The starting design was a 69-residue minibinder modelled against a bacterial 4-fold beta flower domain-containing protein, with two helices lying across the target's strands and loops.

Target sequence: MTIVHNLFDSSGEWIAFRIGKNIYNSDADWIGWLPWDDNDVVTTDGEYLGTITNENRLYYFSSKPYRGYPGYPGYPGYPGYPGYPGFAGYSPLPFGAEDVILPKPE

Starting binder sequence: NKEFGPGDPELERKLRRRAENFARIFLDNGSTMAEAEAQVDFMVAQRPKYRDYPSEGRKLLREAWAELQ

Co-folded model of the target and the binder:
């Protein structure tokens, strides 16, 4: 069983999803991953992309320091259990956060 | 639920590419086709361009899934 964690911006729009440690945009292009044991997402080049919050929001926090190059993650693993709301609704951005900038799906 | 008409070749091509991506990702994760279909249904429902075509989305996902076997 595959667990999909759908991720939303502050407006409630679905912008990405996670399977295991891998992050995909809403076109299912692989765009990043979770290289550490927390919720910080980096691009495949190791640049900070954003942080997954408690409400499955993906926000960019300007206060995040560079944490070094975490390596290339390789092929995505097996995740398990599905959990997905359809539309998350509006939630105000936390202090110091912005919505992430992703390539828009066509 | 709509079906693609003669004037929709661009829309069908784009949805097919997306369905192919979803099929590959879910298959690579050891998922069932039904799990991949559920995520395609979710994607289709979220997009104004596609939300009226859920059966086309599922059809294209199944075709892509079969191609990857």
């Amino acid at each position: 069983m595959t667990i999909v964690h759908n991720l939303f911006d502050s407006s409630g729009e679905w912008i990405a999803f996670r399977i295991g440690k891998n992050i995909y945009n809403s076109d299912a292009d692989w765009i990043g991953w979770l290289p550490w044991d927390d919720n910080d997402v980096v691009t495949t080049d190791g640049e900070y992309l954003g942080t997954i919050t408690n409400e499955n929001r993906l926000y960019y926090f300007s206060s995040k320091p560079y944490r070094g190059y975490p390596g290339y993650p390789g092929y995505p693993g097996y995740p398990g259990y599905p959990g997905y709301p359809g539309f998350a609704g509006y939630s105000p951005l936390p202090f110091g956060a912005e919505d992430v900038i992703l390539p828009k799906p066509e | 639920n709509k079906e693609f008409g003669p004037g929709d070749p661009e829309l069908e091509r784009k949805l097919r590419r997306r369905a192919e991506n979803f099929a590959r990702i879910f298959l690579d994760n050891g998922s069932t086709m039904a799990e991949a279909e559920a995520q395609v249904d979710f994607m289709v429902a979220q997009r104004p361009k596609y939300r009226d075509y859920p059966s086309e989305g599922r059809k294209l996902l199944r075709e892509a899934w079969a191609e990857l076997q």

On binder helix 1, R18 paired with target D27, while F22, I25 and F26 covered a patch that included target V4, F17, I19, Y24 and A28. On helix 2, Q39 hydrogen-bonded to target N6, and the binder's F42, M43 and Q46 gathered around target W14. Binder R47, in the following loop, reached target S26 and D27. Each trial made one or more swaps in the parent, the best design up to that point. All structures and outcomes came from computation, not from an assay.

Trial 1 swapped R to L at position 18, and the variant was expected to bind far less tightly than the parent. The arginine had formed a salt bridge with target D27 and a hydrogen bond to the backbone of target E106. Leucine can make neither, which may have mattered in this parent, but the variant could not be placed reliably on the target.

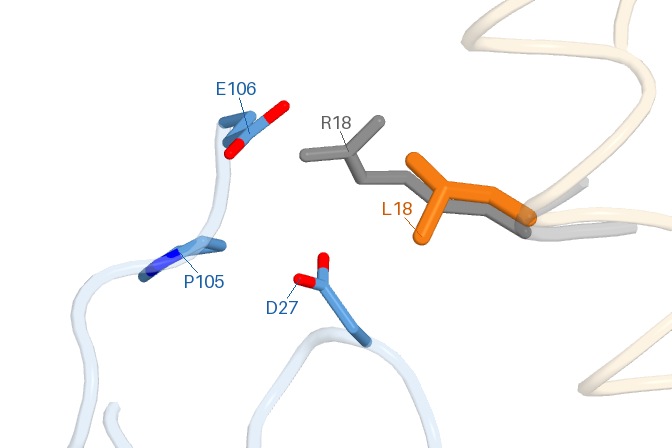
R to L at position 18, overlaid on the parent's pose near target D27 and E106, with the old side chain gray, the new one orange and target residues blue. In every panel, a dashed line is a polar contact in that particular model; a bond that most other predictions lack is treated as absent in the text.

Trial 2 combined N to F at position 29, E to Y at position 35 and Q to M at position 46. Its predicted binding was judged far worse than the parent's. Binder N29 had touched target I19, E35 had hydrogen-bonded to target T2, and Q46 had rested on target W14 and G86. The more hydrophobic set gave no dependable complex, and no single swap could be blamed.

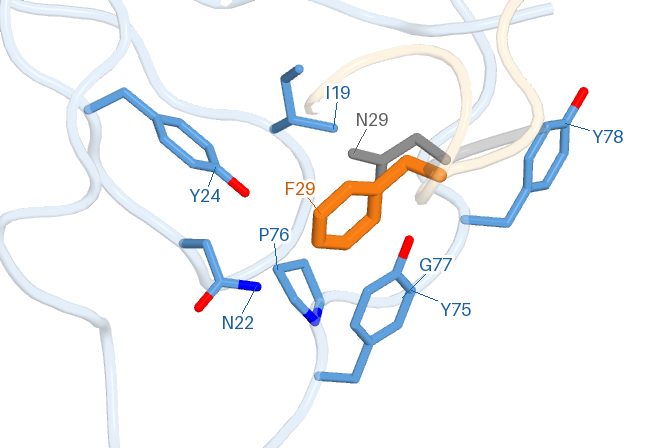
N to F at position 29, overlaid on the parent's pose near target I19, Y24 and Y75.

In trial 3, with K to E at position 14, N to S at position 29 and R to H at position 47, the modelled binder appeared to fall far short of the parent. An acid replaced the lysine beside target E106, and a shorter, mostly neutral histidine replaced the arginine paired with target D27. Losing positive charge near these acids was a plausible cause, although position 29, against target I19, also changed.

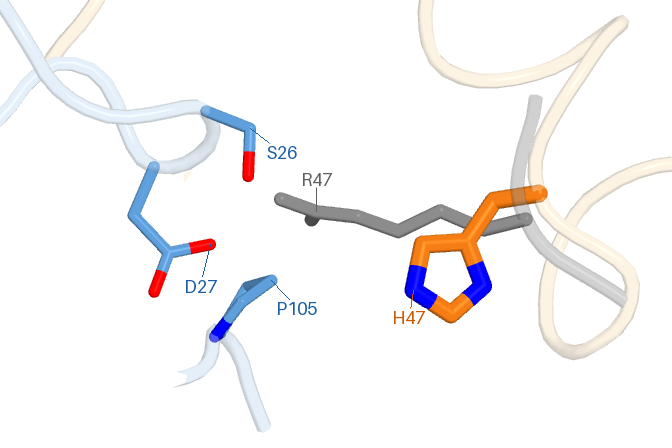
R to H at position 47, overlaid on the parent's pose near target S26, D27 and P105.

Trial 4 made the swaps R to H at position 18, F to L at position 26 and D to I at position 28, and was predicted to bind much less tightly than the parent. The original residues had contacted, respectively, target D27 and E106, target T2, V4 and I19, and target Y75. The variant's position was uncertain, so the effects along helix 1 could not be separated.

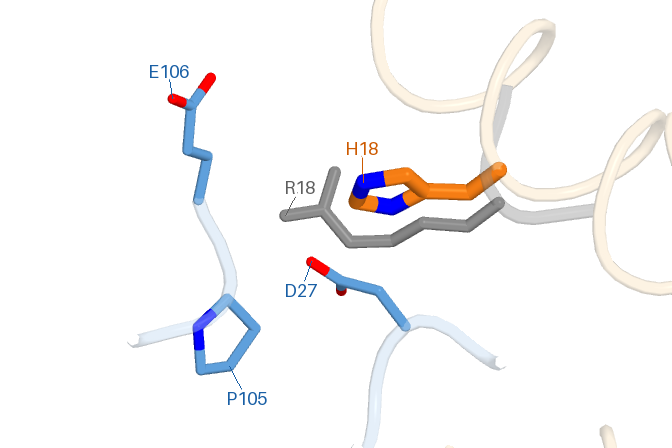
R to H at position 18, overlaid on the parent's pose near target D27 and E106.

Trial 5 carried R to K at position 18, F to W at position 22 and Q to Y at position 39. Its computed binding was far worse than the parent's. Lysine kept the charge near target D27, but larger side chains replaced F22, against target F17, D27 and A28, and Q39, the partner of target N6. Crowding was possible, though no reliable structure was available to show it.

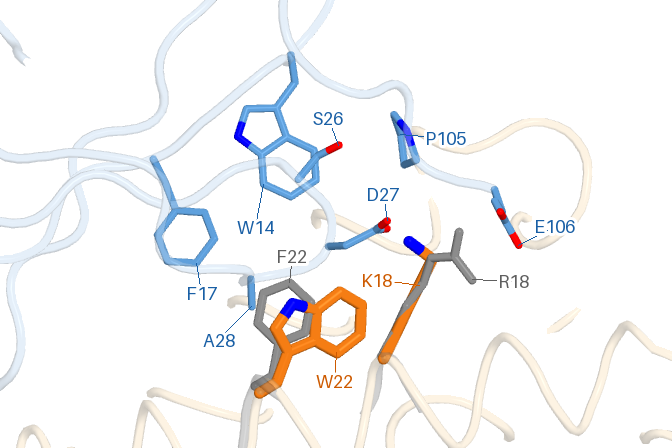
R to K at position 18 and F to W at position 22, overlaid on the parent's pose near target F17, D27 and A28.

With F to M at position 26, N to I at position 29 and Q to A at position 46, the trial 6 binder appeared in the prediction to underperform the parent by a wide margin. Binder F26 and N29 had both met target I19, and Q46 had lain against target W14 and G86. Removing a ring and trimming glutamine to alanine may have loosened both patches, but the new contacts were unresolved.

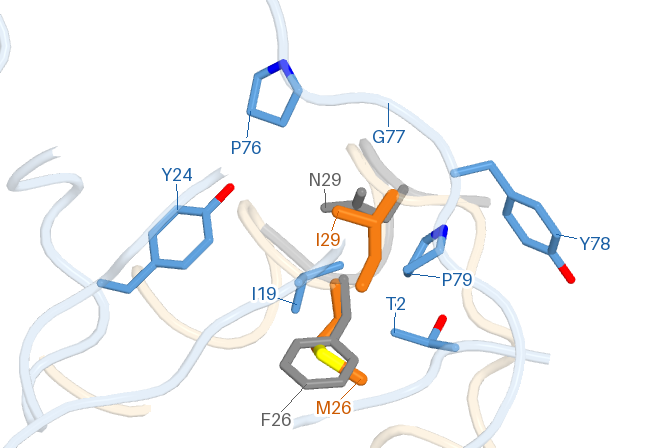
N to I at position 29 and F to M at position 26, overlaid on the parent's pose near target T2, I19 and Y24.

Trial 7 swapped R to D at position 47 alone and was expected to bind far more weakly than the parent. The arginine had hydrogen-bonded to the side chain and backbone of target S26 and paired with target D27. No credible complex emerged, probably because aspartate would bring a like charge toward that acid.

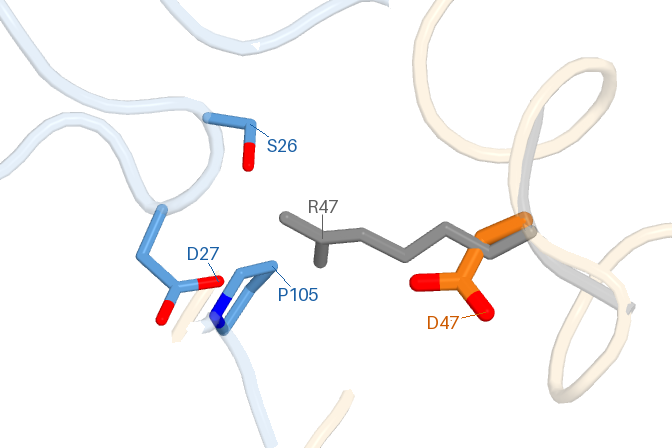
R to D at position 47, overlaid on the parent's pose near target S26 and D27.

Trial 8 swapped F to V at position 22. Its predicted binding was judged better, and it became the parent. Phenylalanine had pressed against target F17, D27 and A28, whereas valine only grazed A28. Binder I25 now reached target A28, and binder R18 and N29 gained hydrogen bonds to the target's S26 backbone and T2, respectively. Binder F42 lost target P85, and R47 lost its salt bridge and its bond to the target backbone. The smaller side chain may have let helix 1 settle more comfortably.

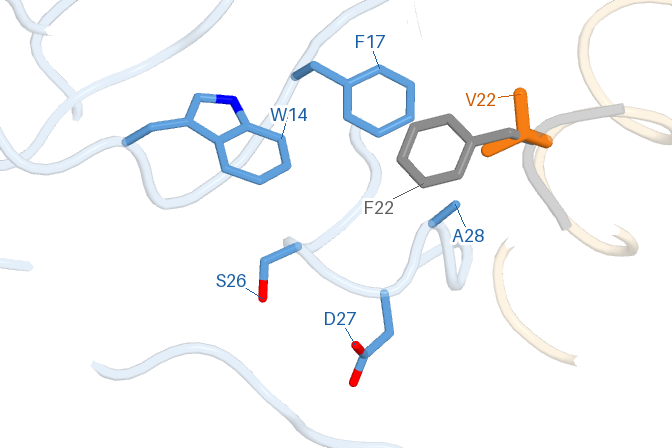
F to V at position 22, with target F17, D27 and A28.

In trial 9, with L replacing F at position 42, the modelled binder appeared to fall well behind the new parent. The phenylalanine had sat against target N6, W14 and G86, and the variant had no well-defined placement. This large loss from a single swap suggested that the site needed a broad, flat ring, for which a branched hydrophobic side chain was no substitute.

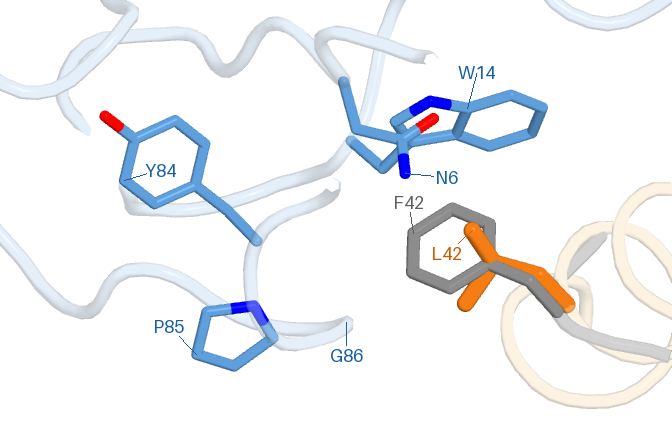
F to L at position 42, overlaid on the parent's pose near target N6, W14 and G86.

Trial 10 swapped D to S at position 28 and was predicted to bind about as well as the parent, which was retained. Aspartate had leaned on target Y75, and serine scarcely reached it. Elsewhere the binder gained contacts with target E106 and lost some hydrogen bonds, including that from Q39 to target N6. The contact at position 28 seemed to contribute little.

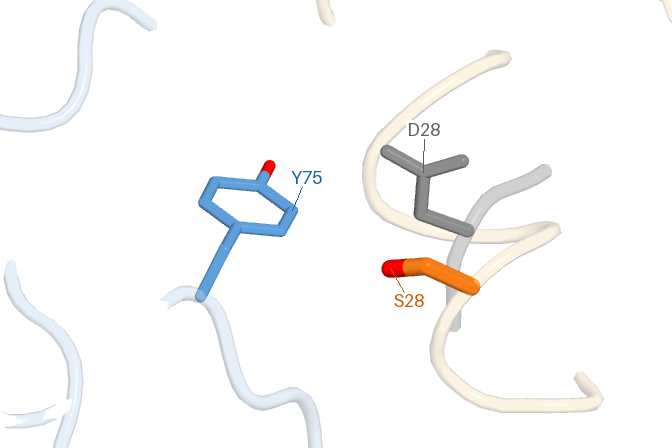
D to S at position 28, with target Y75.

Trial 11 swapped I to Y at position 25, and its computed binding was judged far worse than the parent's. Isoleucine had fitted against target Y24 and A28. The variant could not be positioned with confidence, and the likeliest reading was that a long ring with a polar tip did not fit a space suited to a compact aliphatic group.

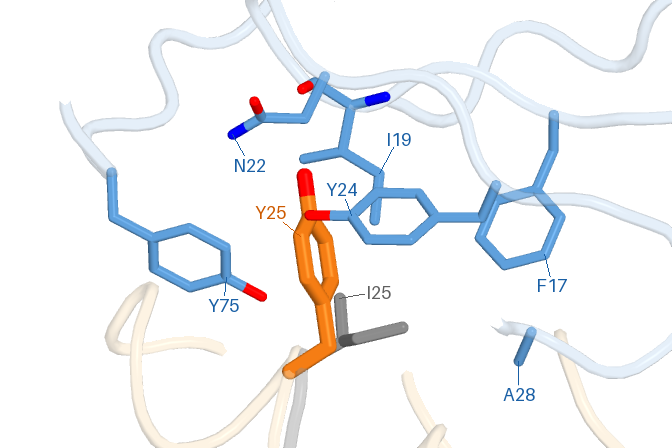
I to Y at position 25, overlaid on the parent's pose near target I19, Y24 and A28.

In trial 12, with R to M at position 18, S to L at position 31 and Q to N at position 46, the binder was predicted to outbind the parent, and all three swaps were carried forward. M18 lay against target D27 without arginine's hydrogen bond to the target S26 backbone. L31 traded a hydrogen bond to target T2 for packing, and N46 kept glutamine's contacts with target W14 and G86. Other contacts with target T2 were lost, while binder N29, F42 and R47 gained packing on target I19, P85 and W14, respectively. The trial isolated no swap, but it showed that position 18 needed no charge in this setting, despite the earlier result with leucine.

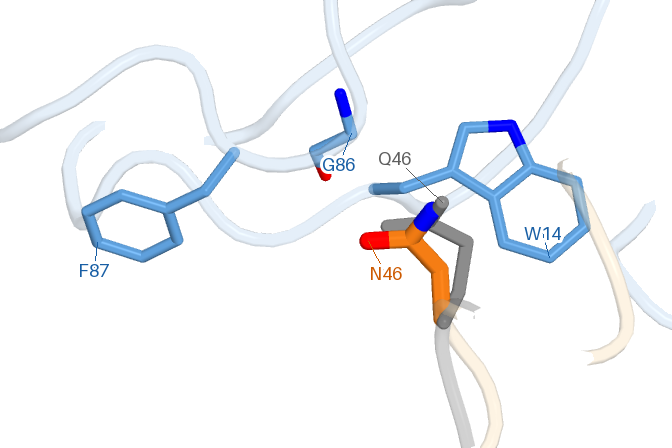
Q to N at position 46, with target W14, G86 and F87.

Trial 13 swapped L back to S at position 31 and was expected to bind about as well as the parent, so leucine stayed. Serine recovered its hydrogen bond to target T2, and binder F26 and E35 regained contacts there, while those from N29 to target I19 and Q39 to target N6 disappeared. The preceding gain therefore probably owed more to position 18, position 46 or both.

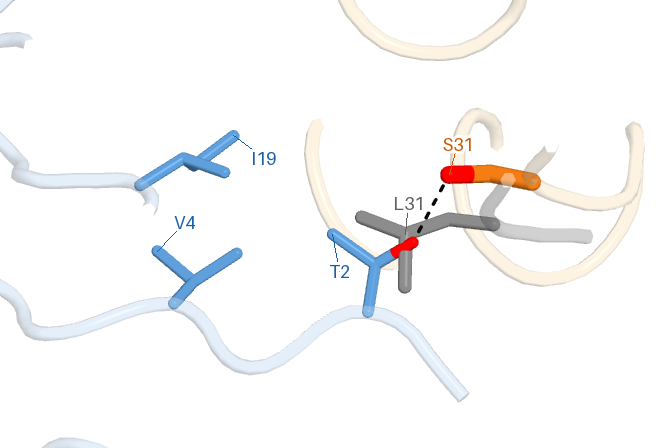
L to S at position 31, with target T2, V4 and I19.

Trial 14 swapped Q to R at position 39. Its predicted binding was far worse than the parent's. Glutamine had hydrogen-bonded to target N6, near the target's V4, W14 and F17. Arginine yielded no trustworthy arrangement, perhaps because its length and charge suited this largely nonpolar neighbourhood poorly.

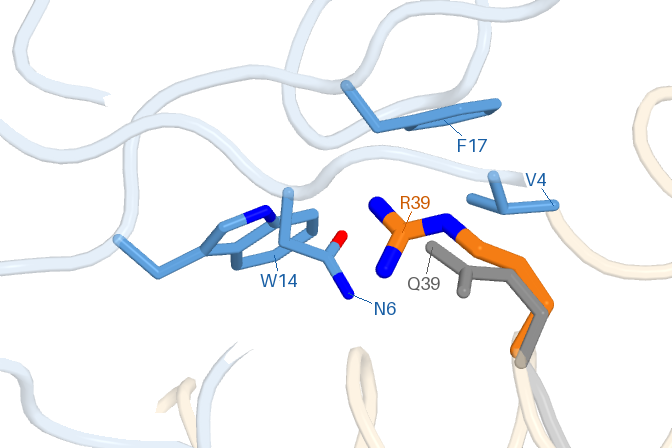
Q to R at position 39, overlaid on the parent's pose near target V4, N6, W14 and F17.

With K to Q at position 14, Q to W at position 39 and R to N at position 47, the modelled binder of trial 15 appeared to underperform the parent severely. Binder K14 had only brushed target E106, so the other swaps were likelier causes. Tryptophan added bulk beside target N6, and asparagine could not keep the salt bridge that R47 made with target D27 in this parent. The new contacts were too uncertain to decide between them.

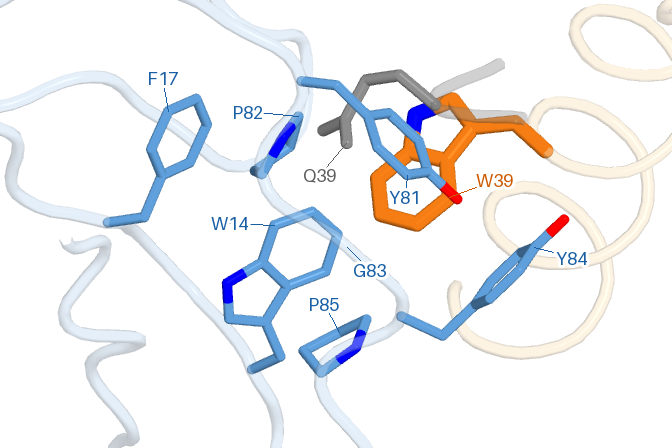
Q to W at position 39, with target W14, F17, Y84 and P85.

Trial 16 combined L to G at position 31, N to Q at position 46 and R to K at position 47. It was predicted to bind about as tightly as the parent and was not carried forward. The glycine backbone hydrogen-bonded to target T2, and glutamine kept the contacts with target W14 and G86. Lysine reproduced arginine's packing on target W14, hydrogen bonds to S26 and salt bridge with D27, suggesting that either long, basic side chain could serve. Binder Q39 again lost its bond to target N6.

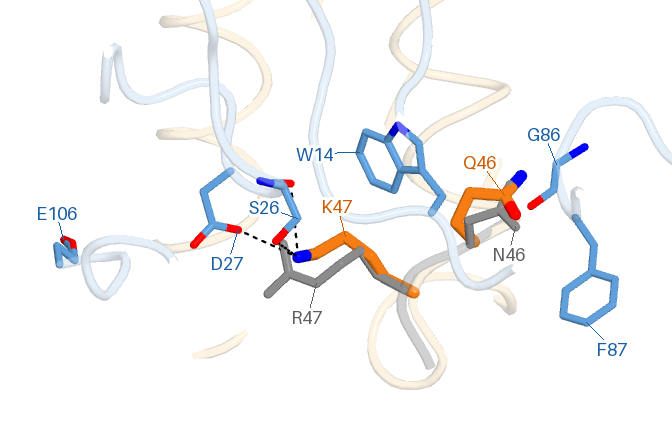
R to K at position 47 and N to Q at position 46, with target W14, S26, D27 and G86.

Trial 17 made the swaps Q to T at position 39, N to Q at position 46 and R to K at position 47. Its computed binding was judged far worse than the parent's, with no settled placement. The latter two swaps had been tolerated in trial 16, alongside G31, which pointed to the short, branched threonine. Loss of the hydrogen bond to target N6 was not a sufficient explanation, since other variants had lost it without penalty. Glutamine's shape may have mattered more.

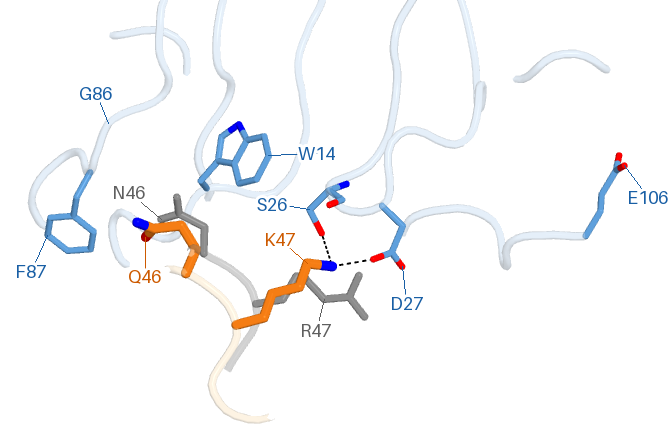
R to K at position 47 and N to Q at position 46, with target W14, S26, D27 and G86.

The best design was that of trial 12, whose predicted binding ranked far above that of the start. It carried R to M at position 18, F to V at position 22, S to L at position 31 and Q to N at position 46, and its interface was modelled with confidence.

Final binder sequence: NKEFGPGDPELERKLRRMAENVARIFLDNGLTMAEAEAQVDFMVANRPKYRDYPSEGRKLLREAWAELQ

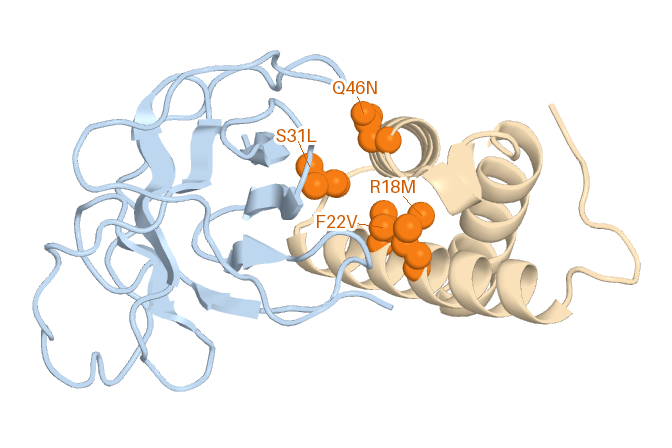
The whole final complex, with the target pale blue, the binder pale orange and the side chains that differ from the start as orange spheres.

Overall, the predictions favored a closely fitted hydrophobic centre with polar contacts at its rim. On binder helix 2, this meant phenylalanine at position 42, joined around target W14 by M43 and an amide at position 46, and glutamine at position 39 facing target N6. Position 47 favored arginine or lysine beside target S26 and D27. On helix 1, valine was preferred to phenylalanine at position 22, and isoleucine to tyrosine at position 25. Binder F26 covered target V4 and I19, and N21 hydrogen-bonded to target D27 and D29, although neither was tested alone. Position 18 accommodated arginine or, in the later designs, methionine, while positions 28 and 31 tolerated some change. The predictions argued against an acid at position 47, leucine at position 42, leucine at position 18 in the starting design, and every variant that replaced the binder's Q39.